# Mutating a nanobody against a bacterial ester cyclase

The target, a bacterial ester cyclase: MAADQHEALIRAYIDEVFNGHRVKALEKYWDEDLTSHWLGMETIHGLPAWRAAMEGFFAAFPDAAYTLDDMFFAGDRGVWRGHWQATQQGDWQGIAASGRNVTWTVIIIGRFAGGKLREDWVELDRLGLFQQLGCIPTGS

The starting nanobody (VHH): EVQLVESGGGLVQTGDSLRLSCAASGSIASATFMAWFRQAPGKQRELVARVFDDDETYYADFAKVRFTISRDTAKQTVYLQMSSLRPEDTAVYYCAVSAGSRQYWGQGTQVTVSS

Backbone model:
């Protein structure tokens, strides 16, 4: 029962936010006091900071499209694995707009509480992404 | 199953106005946003304006004063009213719609602004 509800929440989240770019809808899916962990980067605390990060992402990649590749749920945890395709049309994370079309994989582990996401851990192919954006030498 | 057809482009002079239209065939009742993008020769494609299904709008900085996005839900159409056109507005203008986790794109309409 809980796993079915969590799957429905994540599918709606992907549809409305990942592919719909509707950042104002984040409060439907996330607890106000959320934590989002990005390995090697500063952890994001709270819905206002998360909304700002998502706004920045879609401003830099206004054509971003997500494909869900796999998902599964157990207890208070869920995993969704997929990939992004986008064109960098704005500055992002200190990288000047490159105009490059990029694709990268991402795995997200989420923890649910009270029928919403409370915490997640984001792992992405950051090396591959930054190589495509022209920020890191390839093949070396 | 959704097709987008842009119209209203053409050759105009500096200072002129144009209204672009994008009509959808097939249902876009589930659309979360409709948008206009543009791509000038040798430049990257860029967002011009976006309207969401709650009528919230977003404009790129260059468009905020001179352009207005609107929609007619009954006709499944999005518009871009462009005023005070300048040579740097010369581009192919594309309509985009996000519906059902898919992005649909039109073929584009050319806008050329002469001095």
């Amino acid at each position: 029962m809980a796993a079915d509800q969590h799957e429905a929440l994540i599918r709606a989240y992907i549809d409305e936010v990942f592919n719909g770019h509707r950042v104002k809808a984040l409060e439907k899916y996330w607890d106000e006091d959320l934590t989002s962990h990005w390995l090697g980067m500063e952890t994001i605390h709270g819905l206002p900071a998360w909304r700002a990060a998502m706004e920045g992402f879609f401003a830099a990649f206004p054509d971003a499209a997500y494909t869900l590749d796999d998902m599964f749920f157990a207890g208070d945890r869920g995993v969704w694995r997929g990939h992004w395709q986008a064109t960098q049309q704005g500055d992002w994370q200190g990288i000047a707009a490159s105009g490059r079309n990029v694709t990268w994989t991402v795995i997200i582990i989420g923890r649910f509480a009270g029928g919403k996401l409370r915490e997640d851990w984001v792992e992405l192919d950051r090396l591959g992404l930054f190589q495509q954006l022209g920020c890191i030498p390839t093949g070396s | 199953e959704v097709q987008l057809v842009e119209s209203g482009g053409g050759l105009v002079q500096t200072g002129d106005s144009l209204r672009l239209s994008c009509a959808a065939s097939g249902s876009i009742a589930s659309a979360t946003f409709m948008a206009w993008f543009r791509q000038a020769p040798g430049k990257q494609r860029e967002l011009v304006a976006r309207v969401f299904d709650d009528d919230e709008t977003y404009y790129a900085d260059f468009a905020k004063v001179r352009f207005t996005i609107s929609r007619d839900t009954a006709k499944q159409t999005v518009y871009l009213q462009m005023s005070s056109l300048r040579p740097e507005d010369t581009a192919v203008y594309y309509c985009a719609v996000s519906a059902g986790s898919r992005q649909y794109w039109g073929q584009g309409t050319q806008v050329t602004v002469s001095s």

The site spans the target's helical residues Arg11 to Gly20, nearby His21, Arg22 and Lys24, and a loop running into a strand from Pro62 to Leu68. Structures and binding effects here are model predictions, so experiments might show something different.

Numbering is sequential along each chain, not by an antibody scheme. Each trial mutates the baseline, the best nanobody so far.

## Trial 1: S101L

Ser101 in the binder's CDR3 hydrogen-bonds to target Asp15 and rests against Asn19. Does S101L impair predicted binding? No, it is left about intact, and the baseline stays.

Leucine lies against target Ile14 and Asp15, and its backbone bonds to Asn19. The new packing may offset the lost hydroxyl.

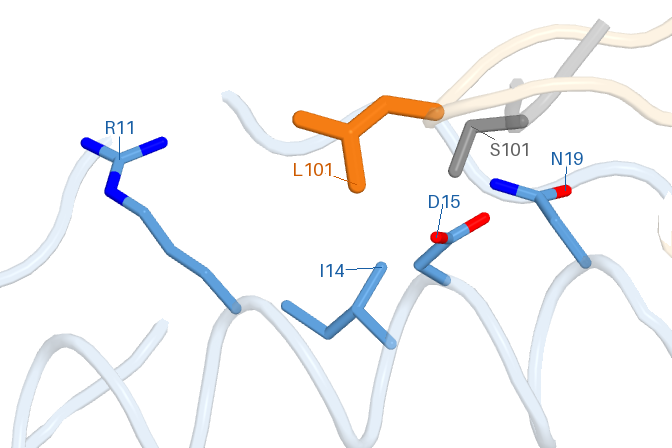
S101L near target Arg11, Ile14, Asp15 and Asn19, with the old side chain gray, the new one orange and target residues blue. Dashes in these pictures mark polar contacts in a single prediction; the text follows the consensus of the predictions, so the two can differ.

## Trial 2: R50I

Arg50 in CDR2 hydrogen-bonds to target His21 and the Pro62 backbone. Does R50I sacrifice predicted binding strength? Yes, a great deal of it.

The variant has no reliable docking position. Isoleucine is short and nonpolar, so it probably cannot bridge these target loops.

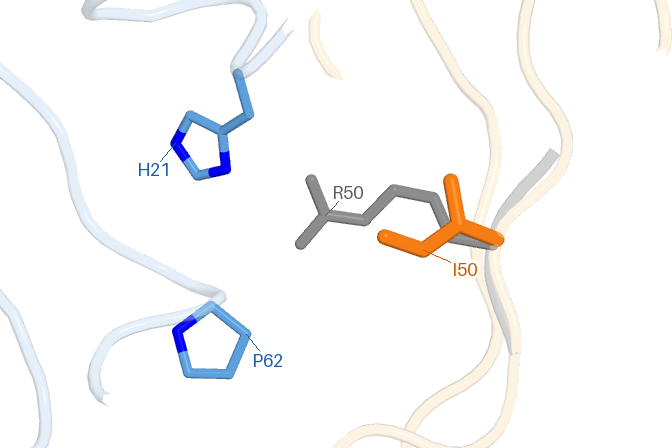
R50I laid onto the earlier pose, with target His21 and Pro62.

## Trial 3: T32Y and G100S

Thr32 in CDR1 touches target Gly20 and bonds to its backbone, while Gly100 in CDR3 has no lasting contact. Are T32Y and G100S a good idea or a bad one? A good one: predicted affinity rises, and this becomes the baseline.

The pose shifts. Tyr32 lies across target Ala12, Asp15 and Glu16, and the Ser100 backbone bonds to Arg11 and Asp15. Binder Arg50 gains a bond to the target's Asn19 backbone. A broader hold on the helix may explain the gain, but neither mutation can be credited alone.

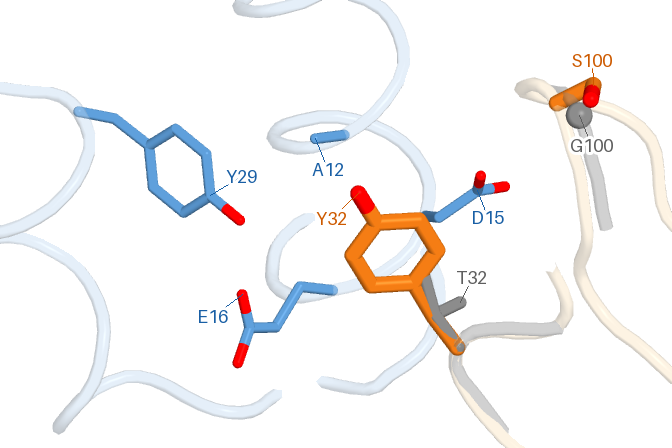
T32Y and G100S with target Ala12, Asp15, Glu16 and Tyr29, the old binder laid onto the new pose.

## Trial 4: S98R and Q103F

In CDR3, Ser98 now hydrogen-bonds to target Asp15, and Gln103 leans on Asn19. Do S98R and Q103F impair binding? Yes, modelled binding is impaired.

The nanobody docks differently, with Arg98 reaching target Asn19, Ala64 and Ala65, and Phe103 meeting Pro62 and Asp63. This trial cannot separate their effects.

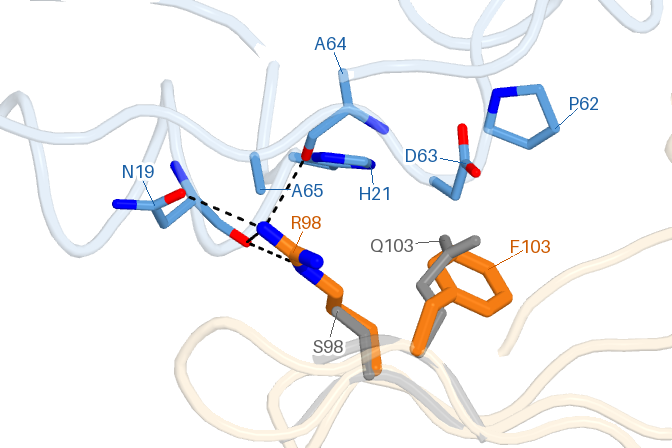
S98R and Q103F with target Asn19, His21 and Pro62 to Ala65, the old binder laid onto the new pose.

## Trial 5: Q103F

Binder Gln103 sits against target Asn19. Does Q103F alone sacrifice strength? Yes, predicted strength falls.

Phenylalanine keeps that contact and adds target Ala65, while binder Arg50 gains a bond to His21. The contacts do not explain the loss.

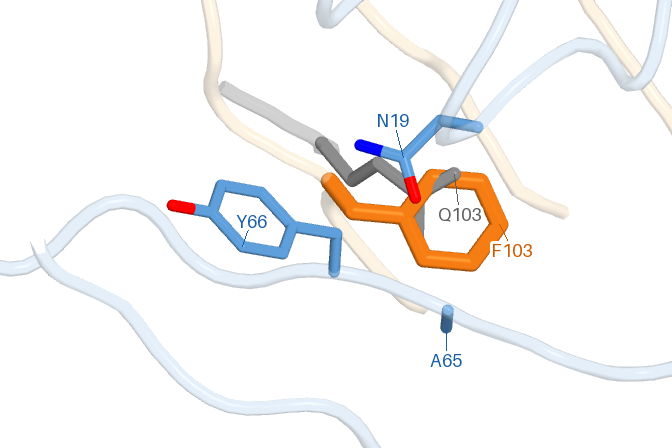
Q103F with target Asn19, Ala65 and Tyr66.

## Trial 6: S98R

Binder Ser98 bonds to target Asp15. Is S98R on its own a good idea or a bad one? A bad one, as computed binding drops.

In a different pose, arginine bonds to the target backbone at Asn19, Asp63 and Ala64. It may be too long to fit where serine meets Asp15.

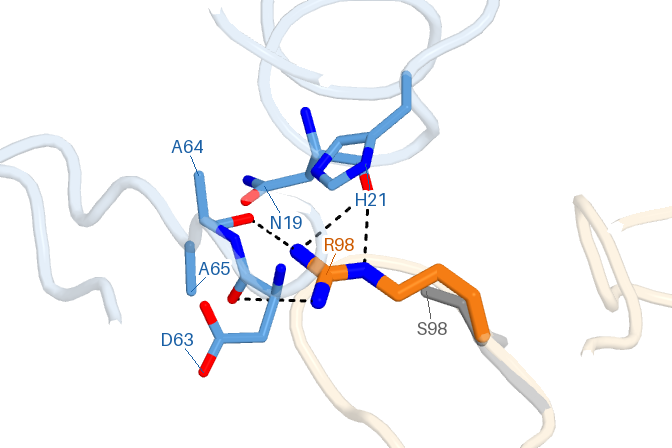
S98R with target Asn19, His21 and Asp63 to Ala65, the old binder laid onto the new pose.

## Trial 7: S101G

Binder Ser101 now touches target Arg11 and Ile14, bonding to Arg11 and, through its backbone, to Asp15. Does S101G impair binding? No, it improves predicted binding and becomes the baseline.

Only the backbone bond to Asp15 remains. Leucine was tolerated before the pose shifted, but glycine's small size and flexibility may now help CDR3 settle against the helix.

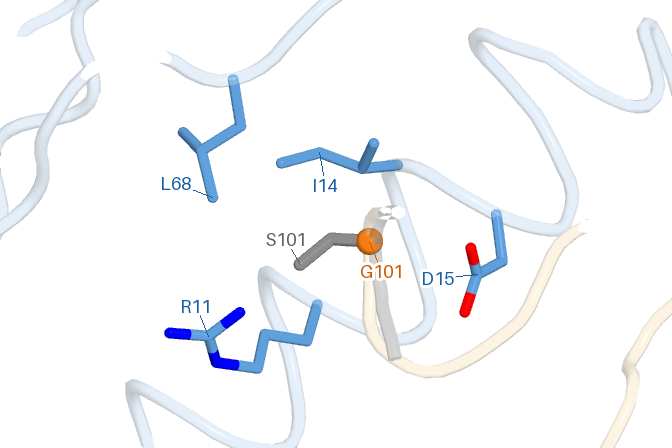
S101G with target Arg11, Ile14, Asp15 and Leu68.

## Trial 8: S98R and R102Y

In CDR3, Ser98 bonds to target Asp15, which Arg102 only grazes. Do S98R and R102Y sacrifice strength? Yes, the predicted loss is large.

The pose shifts, Arg98 forms a salt bridge with Asp15, and Tyr102 makes no persistent contact. Binder Tyr32 leaves target Ala12. S98R has already hurt alone, but R102Y's share is unknown.

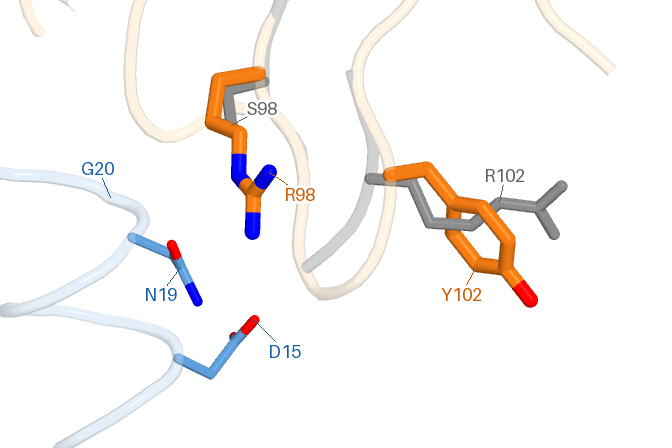
S98R and R102Y with target Asp15, Asn19 and Gly20, the old binder laid onto the new pose.

## Trial 9: R50G and F52G

In CDR2, Arg50 bonds to the target's Asn19 backbone and touches Gly20, while Phe52 covers Gly20 and Arg22. Are R50G and F52G a good idea or a bad one? A bad one: predicted binding drops steeply.

Neither glycine holds the target, the pose shifts, and binder Tyr32 loses its helix contacts. Removing both large side chains probably leaves a gap over Gly20.

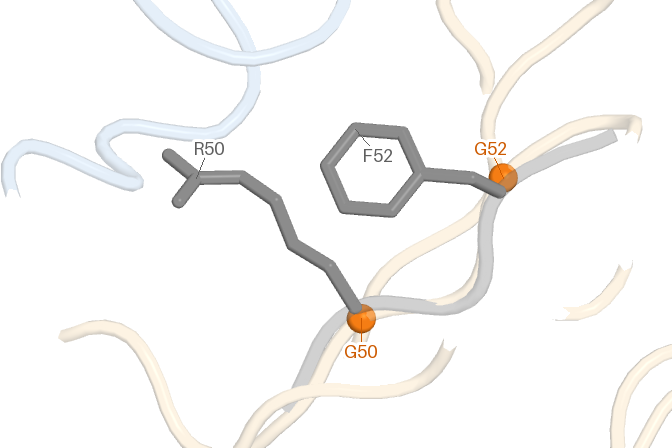
R50G and F52G, the old binder laid onto the new pose, with no target residue close enough to draw.

## Trial 10: A29S

Ala29 in CDR1 has no regular contact with the target. Does A29S impair binding? No, modelled binding is about the same, and the baseline stays.

Serine also stays clear of the target, which likely explains why the added hydroxyl matters little.

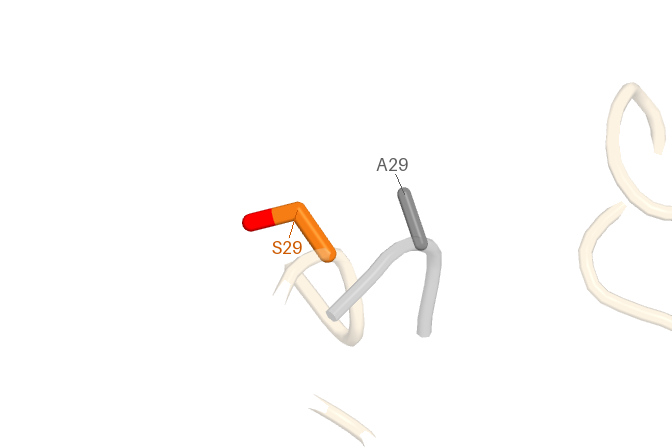
A29S, with no target residue close enough to draw.

## Trial 11: S98A

The hydroxyl of binder Ser98 bonds to target Asp15. Does S98A sacrifice strength? Yes, predicted strength falls sharply.

Alanine merely brushes Asp15, and binder Gln44 loses a bond to target Asn101. Alongside the arginine results, this suggests that the position needs a hydrogen-bond donor as well as small size.

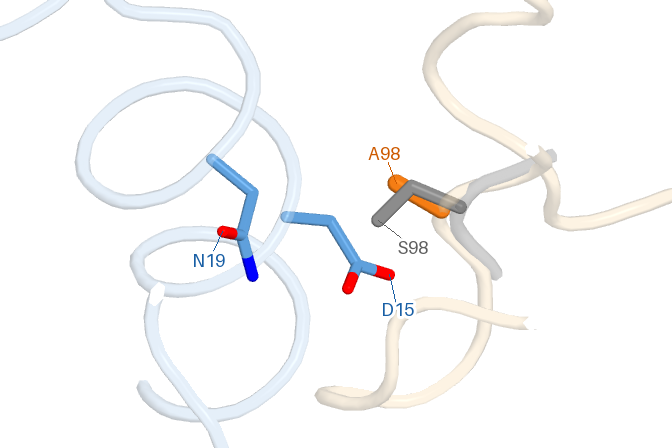
S98A with target Asp15 and Asn19.

## Trial 12: D54W

Asp54 in CDR2 forms a salt bridge with target Arg22. Is D54W a good idea or a bad one? A bad one, with a large drop in expected binding.

No dependable pose emerges. Tryptophan removes a negative charge and adds bulk beside a positive patch, and either could be responsible.

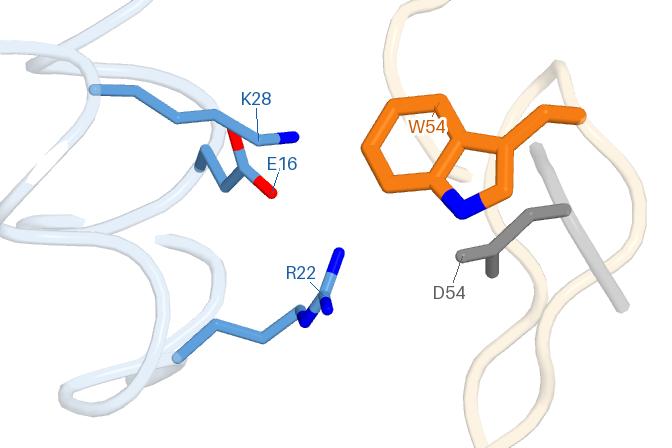
D54W with target Glu16, Arg22 and Lys28.

## Trial 13: G101E

The backbone of binder Gly101 bonds to target Asp15. Does G101E impair binding? Yes, predicted binding is severely impaired.

Glutamate keeps that bond, forms a salt bridge with target Arg11 and touches Ile14 and Leu68. However, it brings negative charge close to Asp15, and binder Ser98 loses its bond there. Repulsion and crowding probably outweigh the additions.

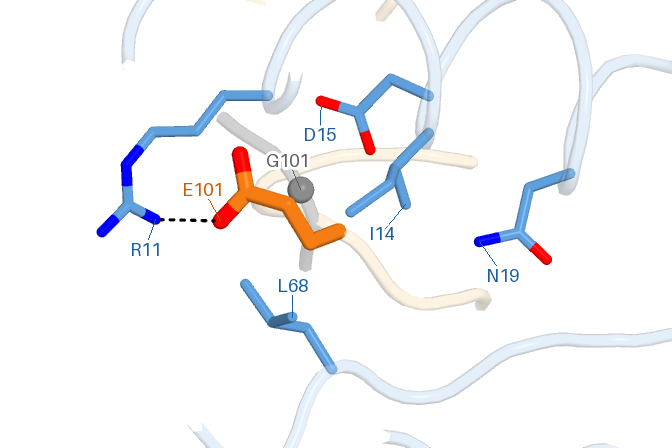
G101E with target Arg11, Ile14, Asp15, Asn19 and Leu68.

## Trial 14: G101W

Binder Gly101 meets target Asp15 through its backbone alone. Does G101W sacrifice strength? Yes, computed strength is much lower.

Tryptophan presses against target Arg11, Ile14, Asp15 and Leu68, but the pose shifts. Binder Tyr32 leaves Ala12 and Phe33 leaves Asn19. Since an uncharged residue also hurts, bulk itself seems costly here.

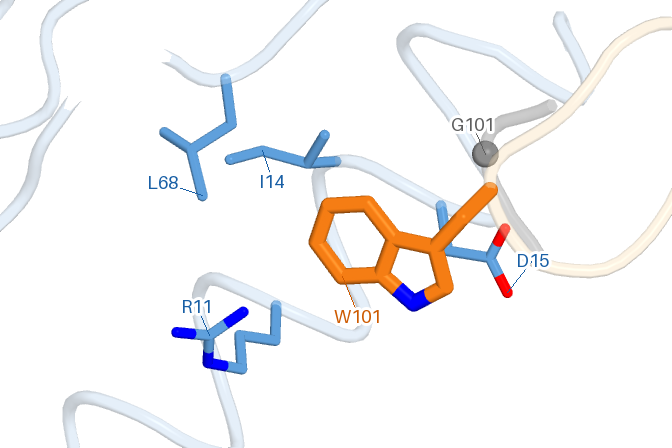
G101W with target Arg11, Ile14, Asp15 and Leu68, the old binder laid onto the new pose.

## Trial 15: A99Y

Ala99 in CDR3 only skims target Asp15. Is A99Y a good idea or a bad one? A good one: predicted affinity rises, giving a new baseline.

The Tyr99 backbone bonds to Asp15. Binder Arg50 gains bonds to target His21 and the Pro62 backbone, and framework Leu47 meets Asp63. The ring makes no evident target contact, so it may help indirectly by shaping CDR3.

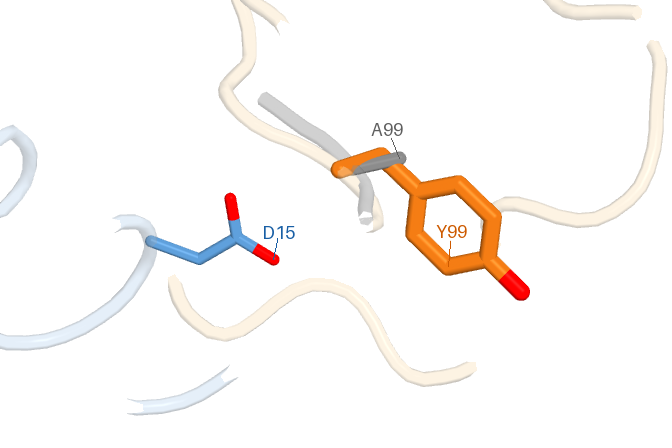
A99Y with target Asp15.

## Trial 16: R50Y

Binder Arg50 touches target Gly20 and bonds to His21 and the backbones of Asn19 and Pro62. Does R50Y impair binding? Yes, modelled binding suffers greatly.

Tyrosine retains Asn19 and Gly20 but loses His21 and Pro62, and binder Asp54 loses a salt bridge to target Lys24. Arginine's reach and branched polar tip appear hard to replace.

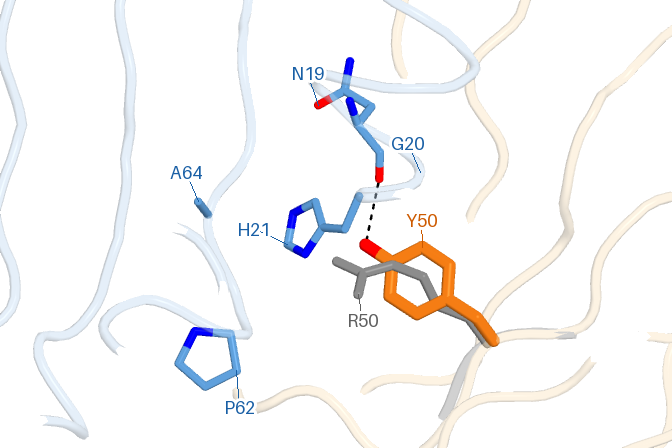
R50Y with target Asn19, Gly20, His21, Pro62 and Ala64.

## What this target wants from a binder

The best design comes from trial 15 and carries T32Y, A99Y, G100S and S101G. Its pose is confidently modelled, and it is predicted to bind far better than the starting nanobody.

Its sequence: EVQLVESGGGLVQTGDSLRLSCAASGSIASAYFMAWFRQAPGKQRELVARVFDDDETYYADFAKVRFTISRDTAKQTVYLQMSSLRPEDTAVYYCAVSYSGRQYWGQGTQVTVSS

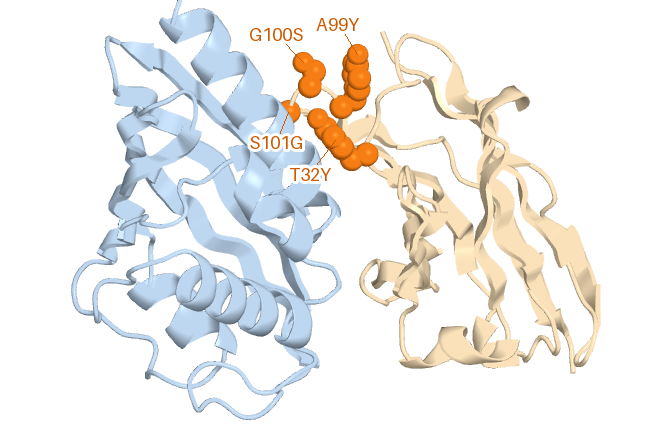
The final complex, with the target pale blue, the binder pale orange and side chains that differ from the start as orange spheres.

The predictions favor a CDR3 fitted closely around target Asp15. Small, polar Ser98 supplies a hydroxyl, while Tyr99, Ser100 and Gly101 bond through their backbones, with glycine preferred at 101. In CDR1, Tyr32 covers the same helix, though its benefit is seen only together with Ser100.

In CDR2, they favor long, polar Arg50 linking target Asn19, His21 and Pro62. Aromatic Phe52 covers Gly20, and acidic Asp53, Asp54 and Glu56 pair with target Arg22 and Lys24, although only Asp54 among these is tested alone.

They argue against replacing binder Arg50 or Ser98, adding bulk or negative charge at 101 in this pose, and placing tryptophan at 54 or phenylalanine at 103. Extra contacts seem to be a poor trade when they disturb the hold on Asp15.